# Antibody Fv variants against a bacterial lipoyl-binding domain

Target, a bacterial lipoyl-binding domain-containing protein: MSVKVKSEVVGSVWKCECETGQTVGEGDVLFIIESMKMEIPVEATHAGTVSEVLVKEGESIAEGQLLAVVDPA

Starting antibody Fv: VH: EVQLVQSGAEVKKPGESLKISCKGSGYTSTNAFVGWVRQMPGKGLEWMGIISTTNSFTRYSPSFQGQVTISADKSITTAYLQWSSLKASDTAMYYCARLEEEGDKIELHWGQGTLVTVSS VL: DIVMTQTPLSSPVTLGQPASISCRSSQSVVDKDGTDNLYWLQQRPGQPPRLLIYEASNRASGVPDRFSGSGAGTDFTLKISRVEAEDVGVYYCMQILKVPWTFGGGTKVEIK

Co-folded model of the target and the binder:
């Protein structure tokens, strides 16, 4: 069952730390969102394989916006 | 301009619950973070966590995760810091701080502080 | 976590003489736009913290021009050109670039 990775803050993608096909562990940083010049990391909640990356660096992000999909291990 | 007014000083006993407040006014932006900062007697400043004024998104310092609850009312004008069971070691001054953007500048405003004393 | 290290811990100064406070961060506090995420706070005795300097070198509204900030990257300095009695207190550097927010340990400025 796929896990949806979403931003909980309004901001922009400062860094994308994952790519499609990448194996990730629980707690691994997948994105860094800039909000109010503060870096907010978005971490994997489950170990697995990144199946989709839906945003790119510099992109403006709405609250709740889907950033990536992880297929659990 | 921006003002943060915190609830009054509290004298409590160990084991009691407590919820203190930080009410903001005078700001032009609804998009901000409110942080809570502890200052133990005679000590420096320690960040406890933040809450977004947009949707109540929270992040805690690892040292305070599970020890306190940070929340806000639905209007996002008042943030709260809450303990379910106070300890004597919670005796400290607690500040709220509001981080917001005005134009391309970051503004940081501080509340007056709430002194919490926990003793038998 | 970004560790903020302040020196000195105490700065007793003669009234009218300068004071200089150093802050070093364990890693860069430069944001994606090249701006130093370094803030200086003043805490007078019995009062809440107050913002003095934002983004390393900009004075906040109402801050006298005897306060100046400088530095970049990981090394920053707050200077008070001529210390006045009202400047007594503890000064903190802080960064908010990364969660958790972190503060320097503080520098107590006092009149000797």
């Amino acid at each position: 069952m796929s896990v949806k990775v979403k931003s909980e803050v309004v901001g922009s993608v400062w860094k994308c730390e994952c790519e499609t096909g990448q194996t990730v562990g629980e707690g691994d940083v997948l994105f860094i969102i800039e909000s109010m010049k503060m870096e907010i990391p978005v971490e994997a909640t489950h170990a697995g394989t990144v199946s989709e990356v839906l945003v790119k660096e510099g992109e403006s992000i709405a609250e709740g916006q889907l950033l990536a999909v992880v297929d659990p291990a | 301009e921006v003002q943060l007014v915190q609830s009054g000083a509290e004298v409590k006993k160990p084991g009691e619950s407590l919820k203190i407040s930080c009410k903001g006014s005078g700001y032009t932006s609804t998009n901000a973070f409110v942080g809570w900062v502890r200052q133990m007697p005679g000590k420096g400043l320690e960040w406890m966590g933040i809450i977004s004024t947009t949707n109540s998104f929270t992040r805690y310092s690892p040292s305070f995760q599970g020890q306190v609850t940070i929340s806000a009312d639905k209007s996002i004008t008042t943030a709260y810091l809450q303990w379910s069971s106070l300890k004597a070691s919670d005796t400290a001054m607690y500040y709220c701080a509001r981080l917001e953007e005005e134009g391309d500048k970051i503004e940081l405003h501080w509340g007056q502080g709430t002194l919490v004393t926990v003793s038998s | 976590d970004i560790v903020m290290t302040q020196t000195p811990l105490s700065s007793p100064v003669t009234l009218g003489q300068p004071a200089s406070i150093s802050c070093r961060s364990s890693q860069s506090v430069v944001d994606k736009d090249g701006t130093d995420n370094l803030y200086w706070l003043q805490q007078r005795p019995g009062q809440p913290p107050r913002l003095l300097i934002y983004e390393a070198s900009n004075r906040a509204s109402g801050v006298p021009d005897r306060f100046s900030g400088s530095g970049a990257g990981t090394d920053f300095t707050l200077k008070i050109s001529r210390v006045e009695a009202e400047d007594v207190g503890v000064y903190y550097c802080m960064q908010i670039l990364k969660v958790p927010w972190t503060f320097g340990g503080g520098t107590k400025v006092e009149i000797k």

Numbering runs sequentially along each chain. Antibody residues are marked heavy or light, and other residues belong to the target.

The site centres on target residues E34 to P41, together with E8, V9, W14 and E63. The heavy chain covers the hydrophobic V9, M36, M38 and I40, while the light chain makes salt bridges with K37 and E39 and rests against W14.

All structures and outcomes here come from computation, and none is measured. Each mutant is built on the current lead, initially the starting design, and compared with it.

## 1. Heavy N31Y

Heavy N31, in CDR-H1, lies against target M36. Under N31Y, the interface is predicted to become stronger, and this mutant becomes the current lead. The tyrosine keeps the M36 contact, touches V10 and hydrogen-bonds to the V10 backbone. Its longer reach probably helps by engaging another target loop.

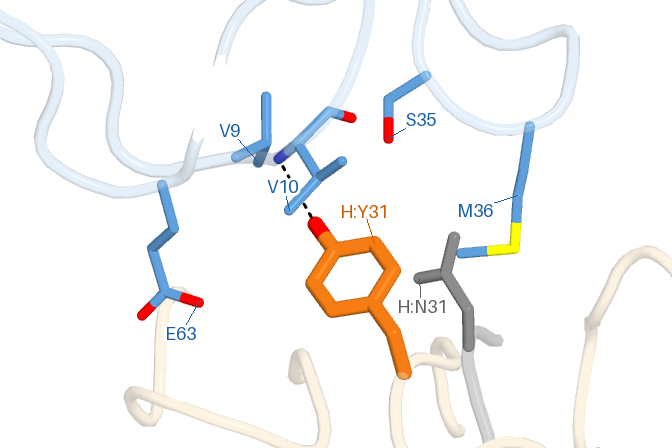
Heavy N31Y near target V9, V10 and M36, with the old side chain gray, the new one orange and target residues blue. Here and below, any dashes link polar atoms that lie close in one sampled model; the text follows the consensus of the predictions, so the two can differ.

## 2. Heavy F33L

Heavy F33, in CDR-H1, sits among target V9, S35, M36 and M38. The F33L mutant is modelled as a worse binder than the current lead and is dropped. Leucine reaches only the methionines, suggesting that it is too small for this space. The hydrogen bond from heavy Y31 to V10 and a salt bridge from light D31 to K37 also disappear.

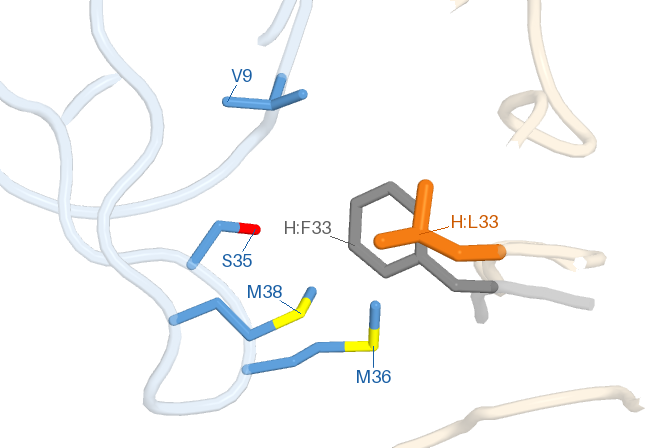
Heavy F33L with target V9, S35, M36 and M38.

## 3. Heavy E107I and light T35D

Neither heavy E107 in CDR-H3 nor light T35 in CDR-L1 touches the target consistently. The predicted verdict on the pair is a gain, and both changes are carried forward. Light D35 forms a salt bridge with K37, heavy I107 makes no lasting contact, and heavy E101 eases away from M36. The new charge pair is a plausible cause, but neither change is tested alone.

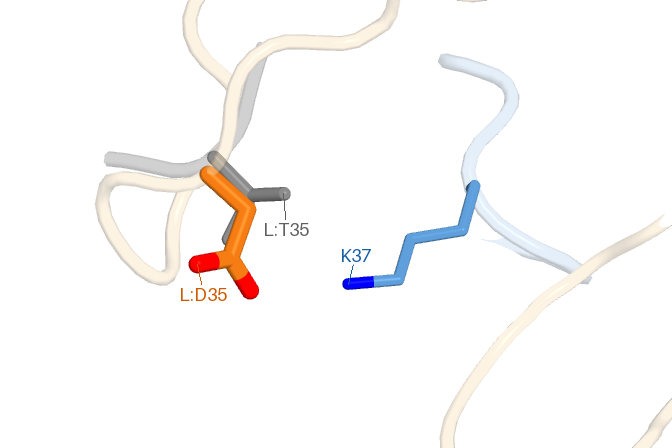
Light T35D with target K37.

## 4. Heavy F57R

Heavy F57, in CDR-H2, covers target E8, V9 and I40. With F57R in place, predicted binding is weaker than for the current lead, so phenylalanine stays. Arginine retains only E8. Heavy F33 also loses S35, and heavy T54 loses a hydrogen bond to E63. A flexible, charged side chain seems a poor cover for the hydrophobic V9 and I40.

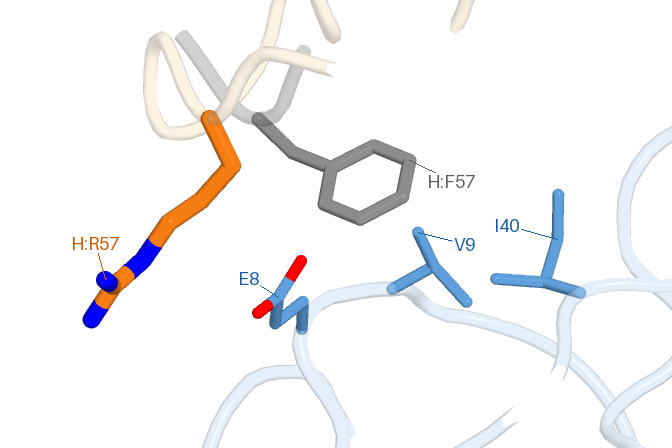
Heavy F57R with target E8, V9 and I40.

## 5. Light L97Q

Light L97, in CDR-L3, touches target E39, and their backbones share a hydrogen bond. By the prediction, L97Q likely has no effect on binding, and it is not kept. Glutamine preserves these contacts and adds a hydrogen bond to E39, while light D33 loses a salt bridge with K37. The backbone pairing may matter more here than the side chain.

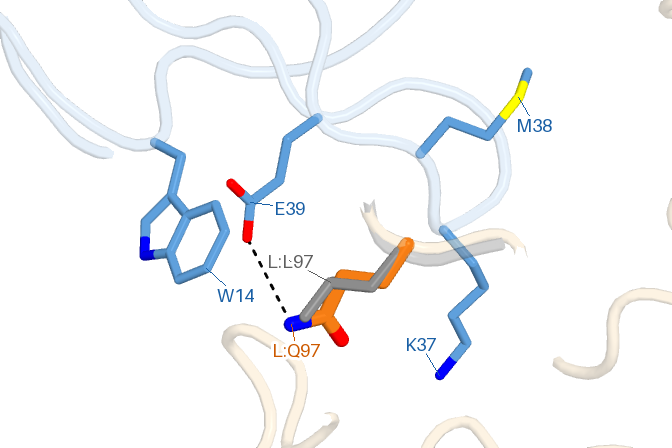
Light L97Q with target W14, K37, M38 and E39.

## 6. Heavy F57K and heavy R59N

In CDR-H2, heavy F57 lies across target E8, V9 and I40, while heavy R59 just grazes E8 and P41. This mutant's modelled grip loosens sharply, and the current lead stands. Lysine contacts E8 and forms a salt bridge with it but leaves V9 and I40, and asparagine makes no stable contact. The charge pair apparently cannot replace the ring's packing, although R59N may share the blame.

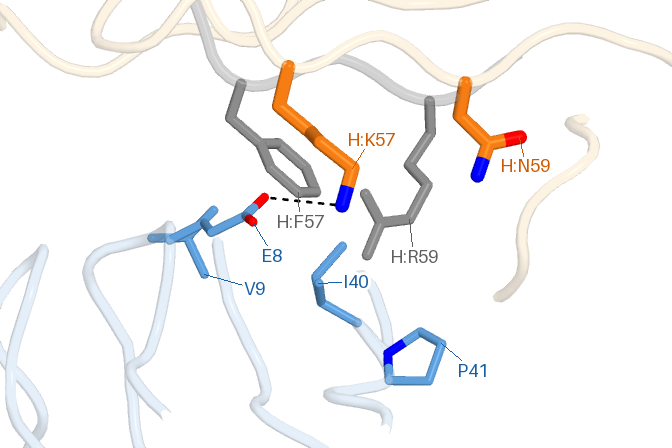
Heavy F57K and R59N with target E8, V9, I40 and P41.

## 7. Heavy F33W and light K98L

Heavy F33 contacts target V9, S35, M36 and M38, and light K98 in CDR-L3 forms a salt bridge with E39. Under these changes, the interface is expected to become far weaker, and both are discarded. Tryptophan keeps the hydrophobic contacts and hydrogen-bonds to S35, while leucine touches E39 without pairing with its charge. Crowding by the larger ring, the missing salt bridge or both could be responsible.

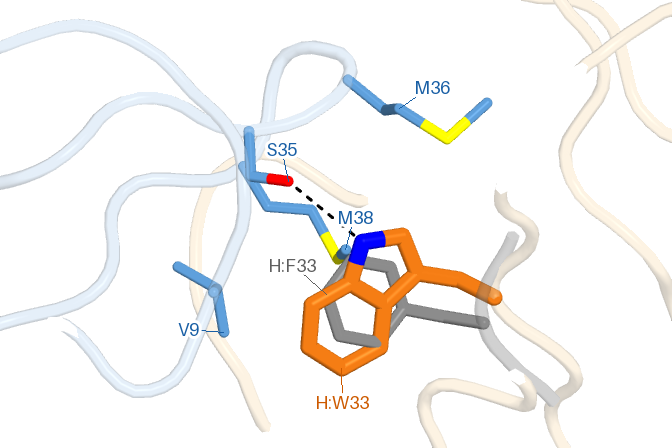
Heavy F33W with target V9, S35, M36 and M38.

## 8. Heavy I106L

Heavy I106, in CDR-H3, rests against target M36 and K37. The I106L mutant is predicted to bind about as well as the current lead, which is retained. Leucine touches the same residues, though light N37 loses a hydrogen bond to the K37 backbone. The exact branching of this aliphatic side chain seems to matter little.

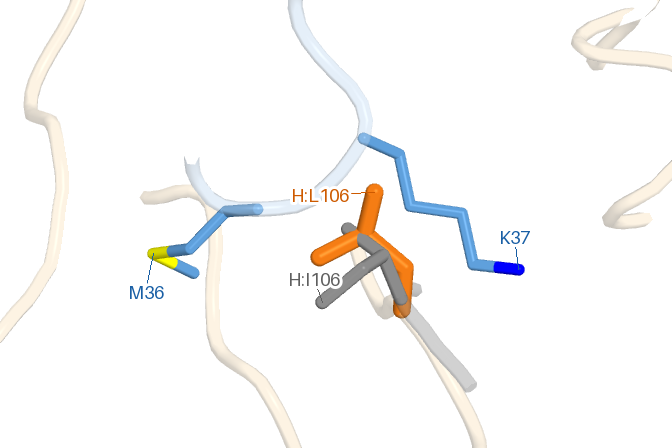
Heavy I106L with target M36 and K37.

## 9. Heavy L99F

Heavy L99, in CDR-H3, meets target M38. The computed verdict on L99F is a loss, so leucine stays. Phenylalanine leaves M38 and only brushes M36, while heavy I50 loses M38 and heavy F33 loses S35. The ring is probably too bulky and disturbs its neighbours around M38.

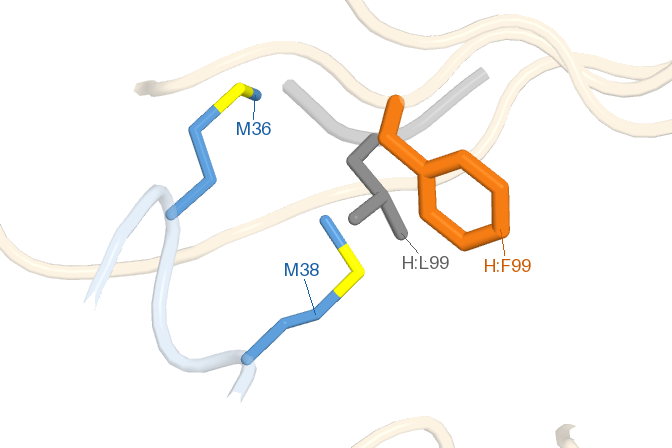
Heavy L99F with target M36 and M38.

## 10. Heavy E101R

Heavy E101, in CDR-H3, makes only marginal contact with target M36. With E101R in place, predicted binding is about the same as for the current lead, and the change is left out. Arginine is just as peripheral, which may explain why reversing the charge does so little.

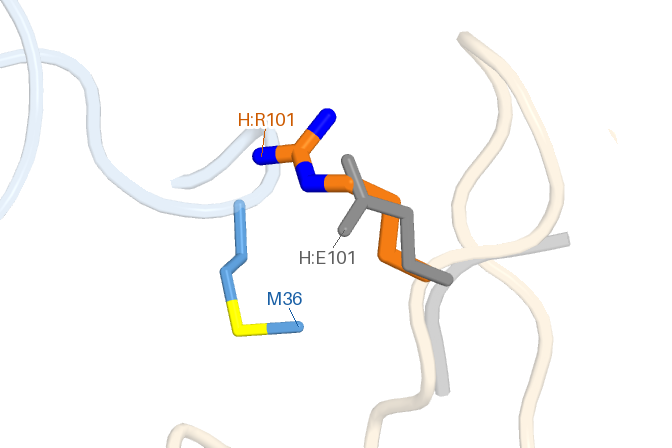
Heavy E101R with target M36.

## 11. Heavy T58I

Heavy T58, in CDR-H2, has no persistent contact with the target. By the prediction, T58I likely enhances binding, and this mutant becomes the current lead. Isoleucine does not engage the target either. Light K98 loses its salt bridge with E39 and light W101 its contact with M38, so the contacts do not explain the gain.

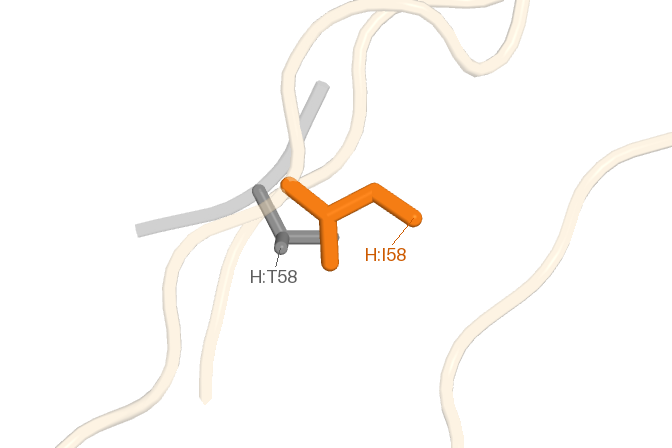
Heavy T58I, with no target residue close enough to be drawn.

## 12. Heavy F57W and heavy I106V

Heavy F57 covers target E8, V9 and I40, and heavy I106 touches M36 and K37. The modelled grip of this mutant neither tightens nor loosens, and neither change is adopted. Both new side chains keep the old partners. This suggests room for another aromatic at heavy 57 and a smaller aliphatic at heavy 106, though their effects could offset each other.

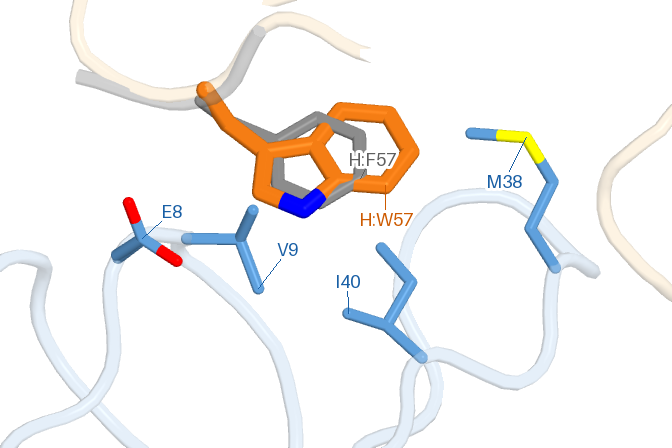
Heavy F57W with target E8, V9, M38 and I40.

## 13. Heavy S56W

Heavy S56, in CDR-H2, touches target E63 and hydrogen-bonds to it. Under S56W, the interface is predicted to become neither stronger nor weaker, so serine stays. Tryptophan maintains both interactions and also reaches G64. The position appears to accept bulk without benefiting from it.

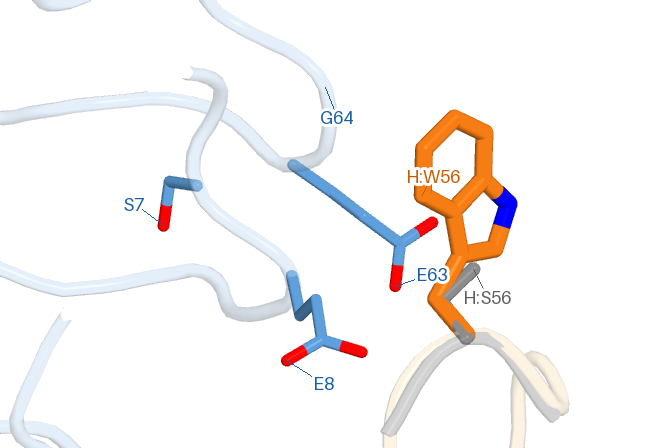
Heavy S56W with target S7, E8, E63 and G64.

## 14. Heavy D104W and heavy I106L

In CDR-H3, heavy D104 skims target K37, and heavy I106 lies against M36 and K37. The mutant is modelled as a worse binder than the current lead and is set aside. Leucine holds the old contacts, but tryptophan finds no steady partner. Light N37 loses its bond to the K37 backbone, although heavy Y31 regains M36 and light K98 regains its salt bridge with E39. Because I106L alone is neutral on an earlier lead, D104W is the likelier cause.

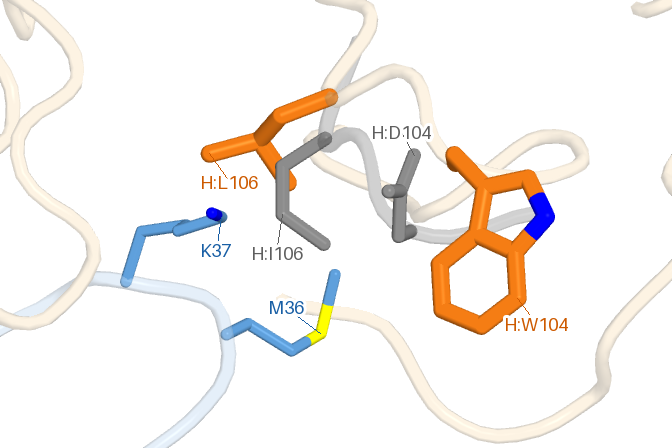
Heavy D104W and I106L with target M36 and K37.

## 15. Heavy F33R and light K32R

Heavy F33 sits among target V9, S35, M36 and M38, while light K32 in CDR-L1 lies along W14 and E34. The predicted verdict is a loss, and neither change is kept. Heavy R33 retains the methionines and hydrogen-bonds to S35 but gives up V9. Light R32 keeps its partners and adds a hydrogen bond to S12.

Elsewhere, contacts form with M36, K37 and E39, while heavy Y31 loses its bond to V10 and packing against E63 recedes. Placing a charge in the hydrophobic patch may outweigh the new bonds, but the two changes are not separated.

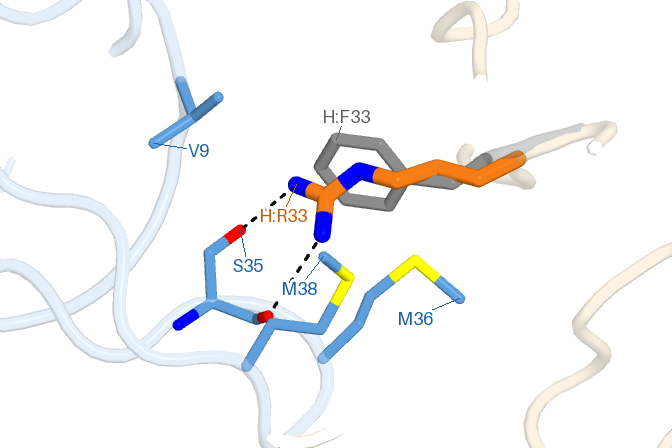
Heavy F33R with target V9, S35, M36 and M38.

## 16. Heavy S56K and light L97N

Heavy S56 hydrogen-bonds to target E63, and light L97 touches E39 and pairs with its backbone. With both changes in place, computed binding is about the same, and the current lead stands. Lysine touches E63 without the hydrogen bond. Asparagine keeps the backbone pairing and trades packing for a hydrogen bond to E39. Other light-chain contacts form along K37 to E39, while light D33 loses its salt bridge with K37. These exchanges may roughly cancel.

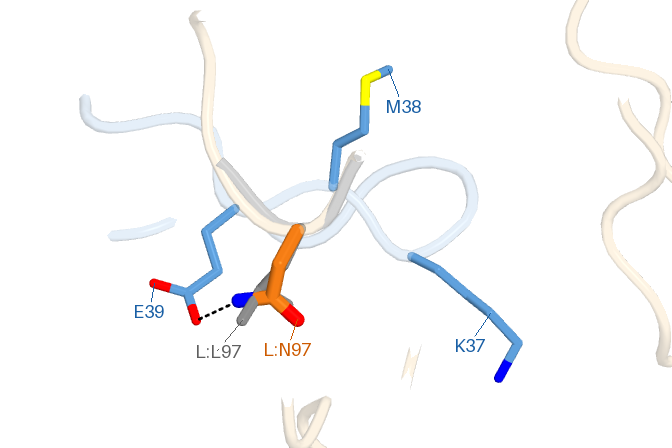
Light L97N with target K37, M38 and E39.

## Final design

The best design overall is mutant 11: VH: EVQLVQSGAEVKKPGESLKISCKGSGYTSTYAFVGWVRQMPGKGLEWMGIISTTNSFIRYSPSFQGQVTISADKSITTAYLQWSSLKASDTAMYYCARLEEEGDKIILHWGQGTLVTVSS VL: DIVMTQTPLSSPVTLGQPASISCRSSQSVVDKDGDDNLYWLQQRPGQPPRLLIYEASNRASGVPDRFSGSGAGTDFTLKISRVEAEDVGVYYCMQILKVPWTFGGGTKVEIK

It carries heavy N31Y, T58I and E107I with light T35D. It is predicted to bind far better than the start, and its interface is modelled with confidence.

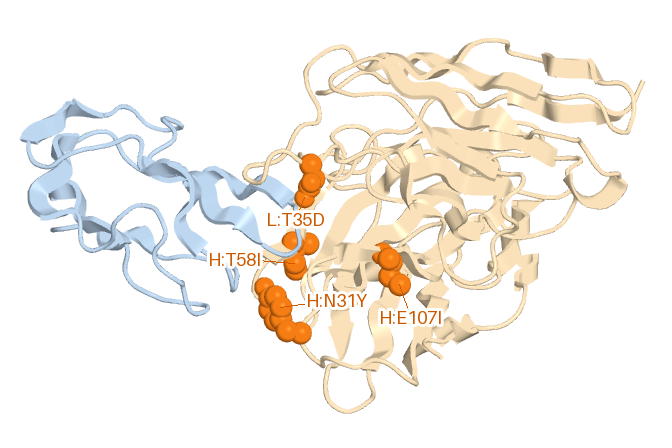
The whole final complex, with the target pale blue, the binder pale orange and side chains that differ from the start as orange spheres.

## What this target wants

The predictions favor well-fitted hydrophobic cover for target V9, M36, M38 and I40: phenylalanine at heavy 33, an aromatic at heavy 57, leucine at heavy 99 alongside heavy I50, and an aliphatic at heavy 106. Tyrosine at heavy 31 extends the interface to V10.

Around this core, the favored design surrounds target K37 with acidic light D31, D33, D35 and E55, and pairs the backbone of light 97 with E39. Light D35 shares its credit with heavy I107, and heavy I58 is favored for no visible reason. Heavy 56, heavy 101 and light 97 tolerate the side chains tried.

The predictions argue against shrinking heavy 33, putting a positive charge at heavy 57 or placing a ring at heavy 99. Less directly, the paired changes caution against tryptophan or arginine at heavy 33 and tryptophan at heavy 104. Extra polar contacts do not appear to make up for lost hydrophobic fit.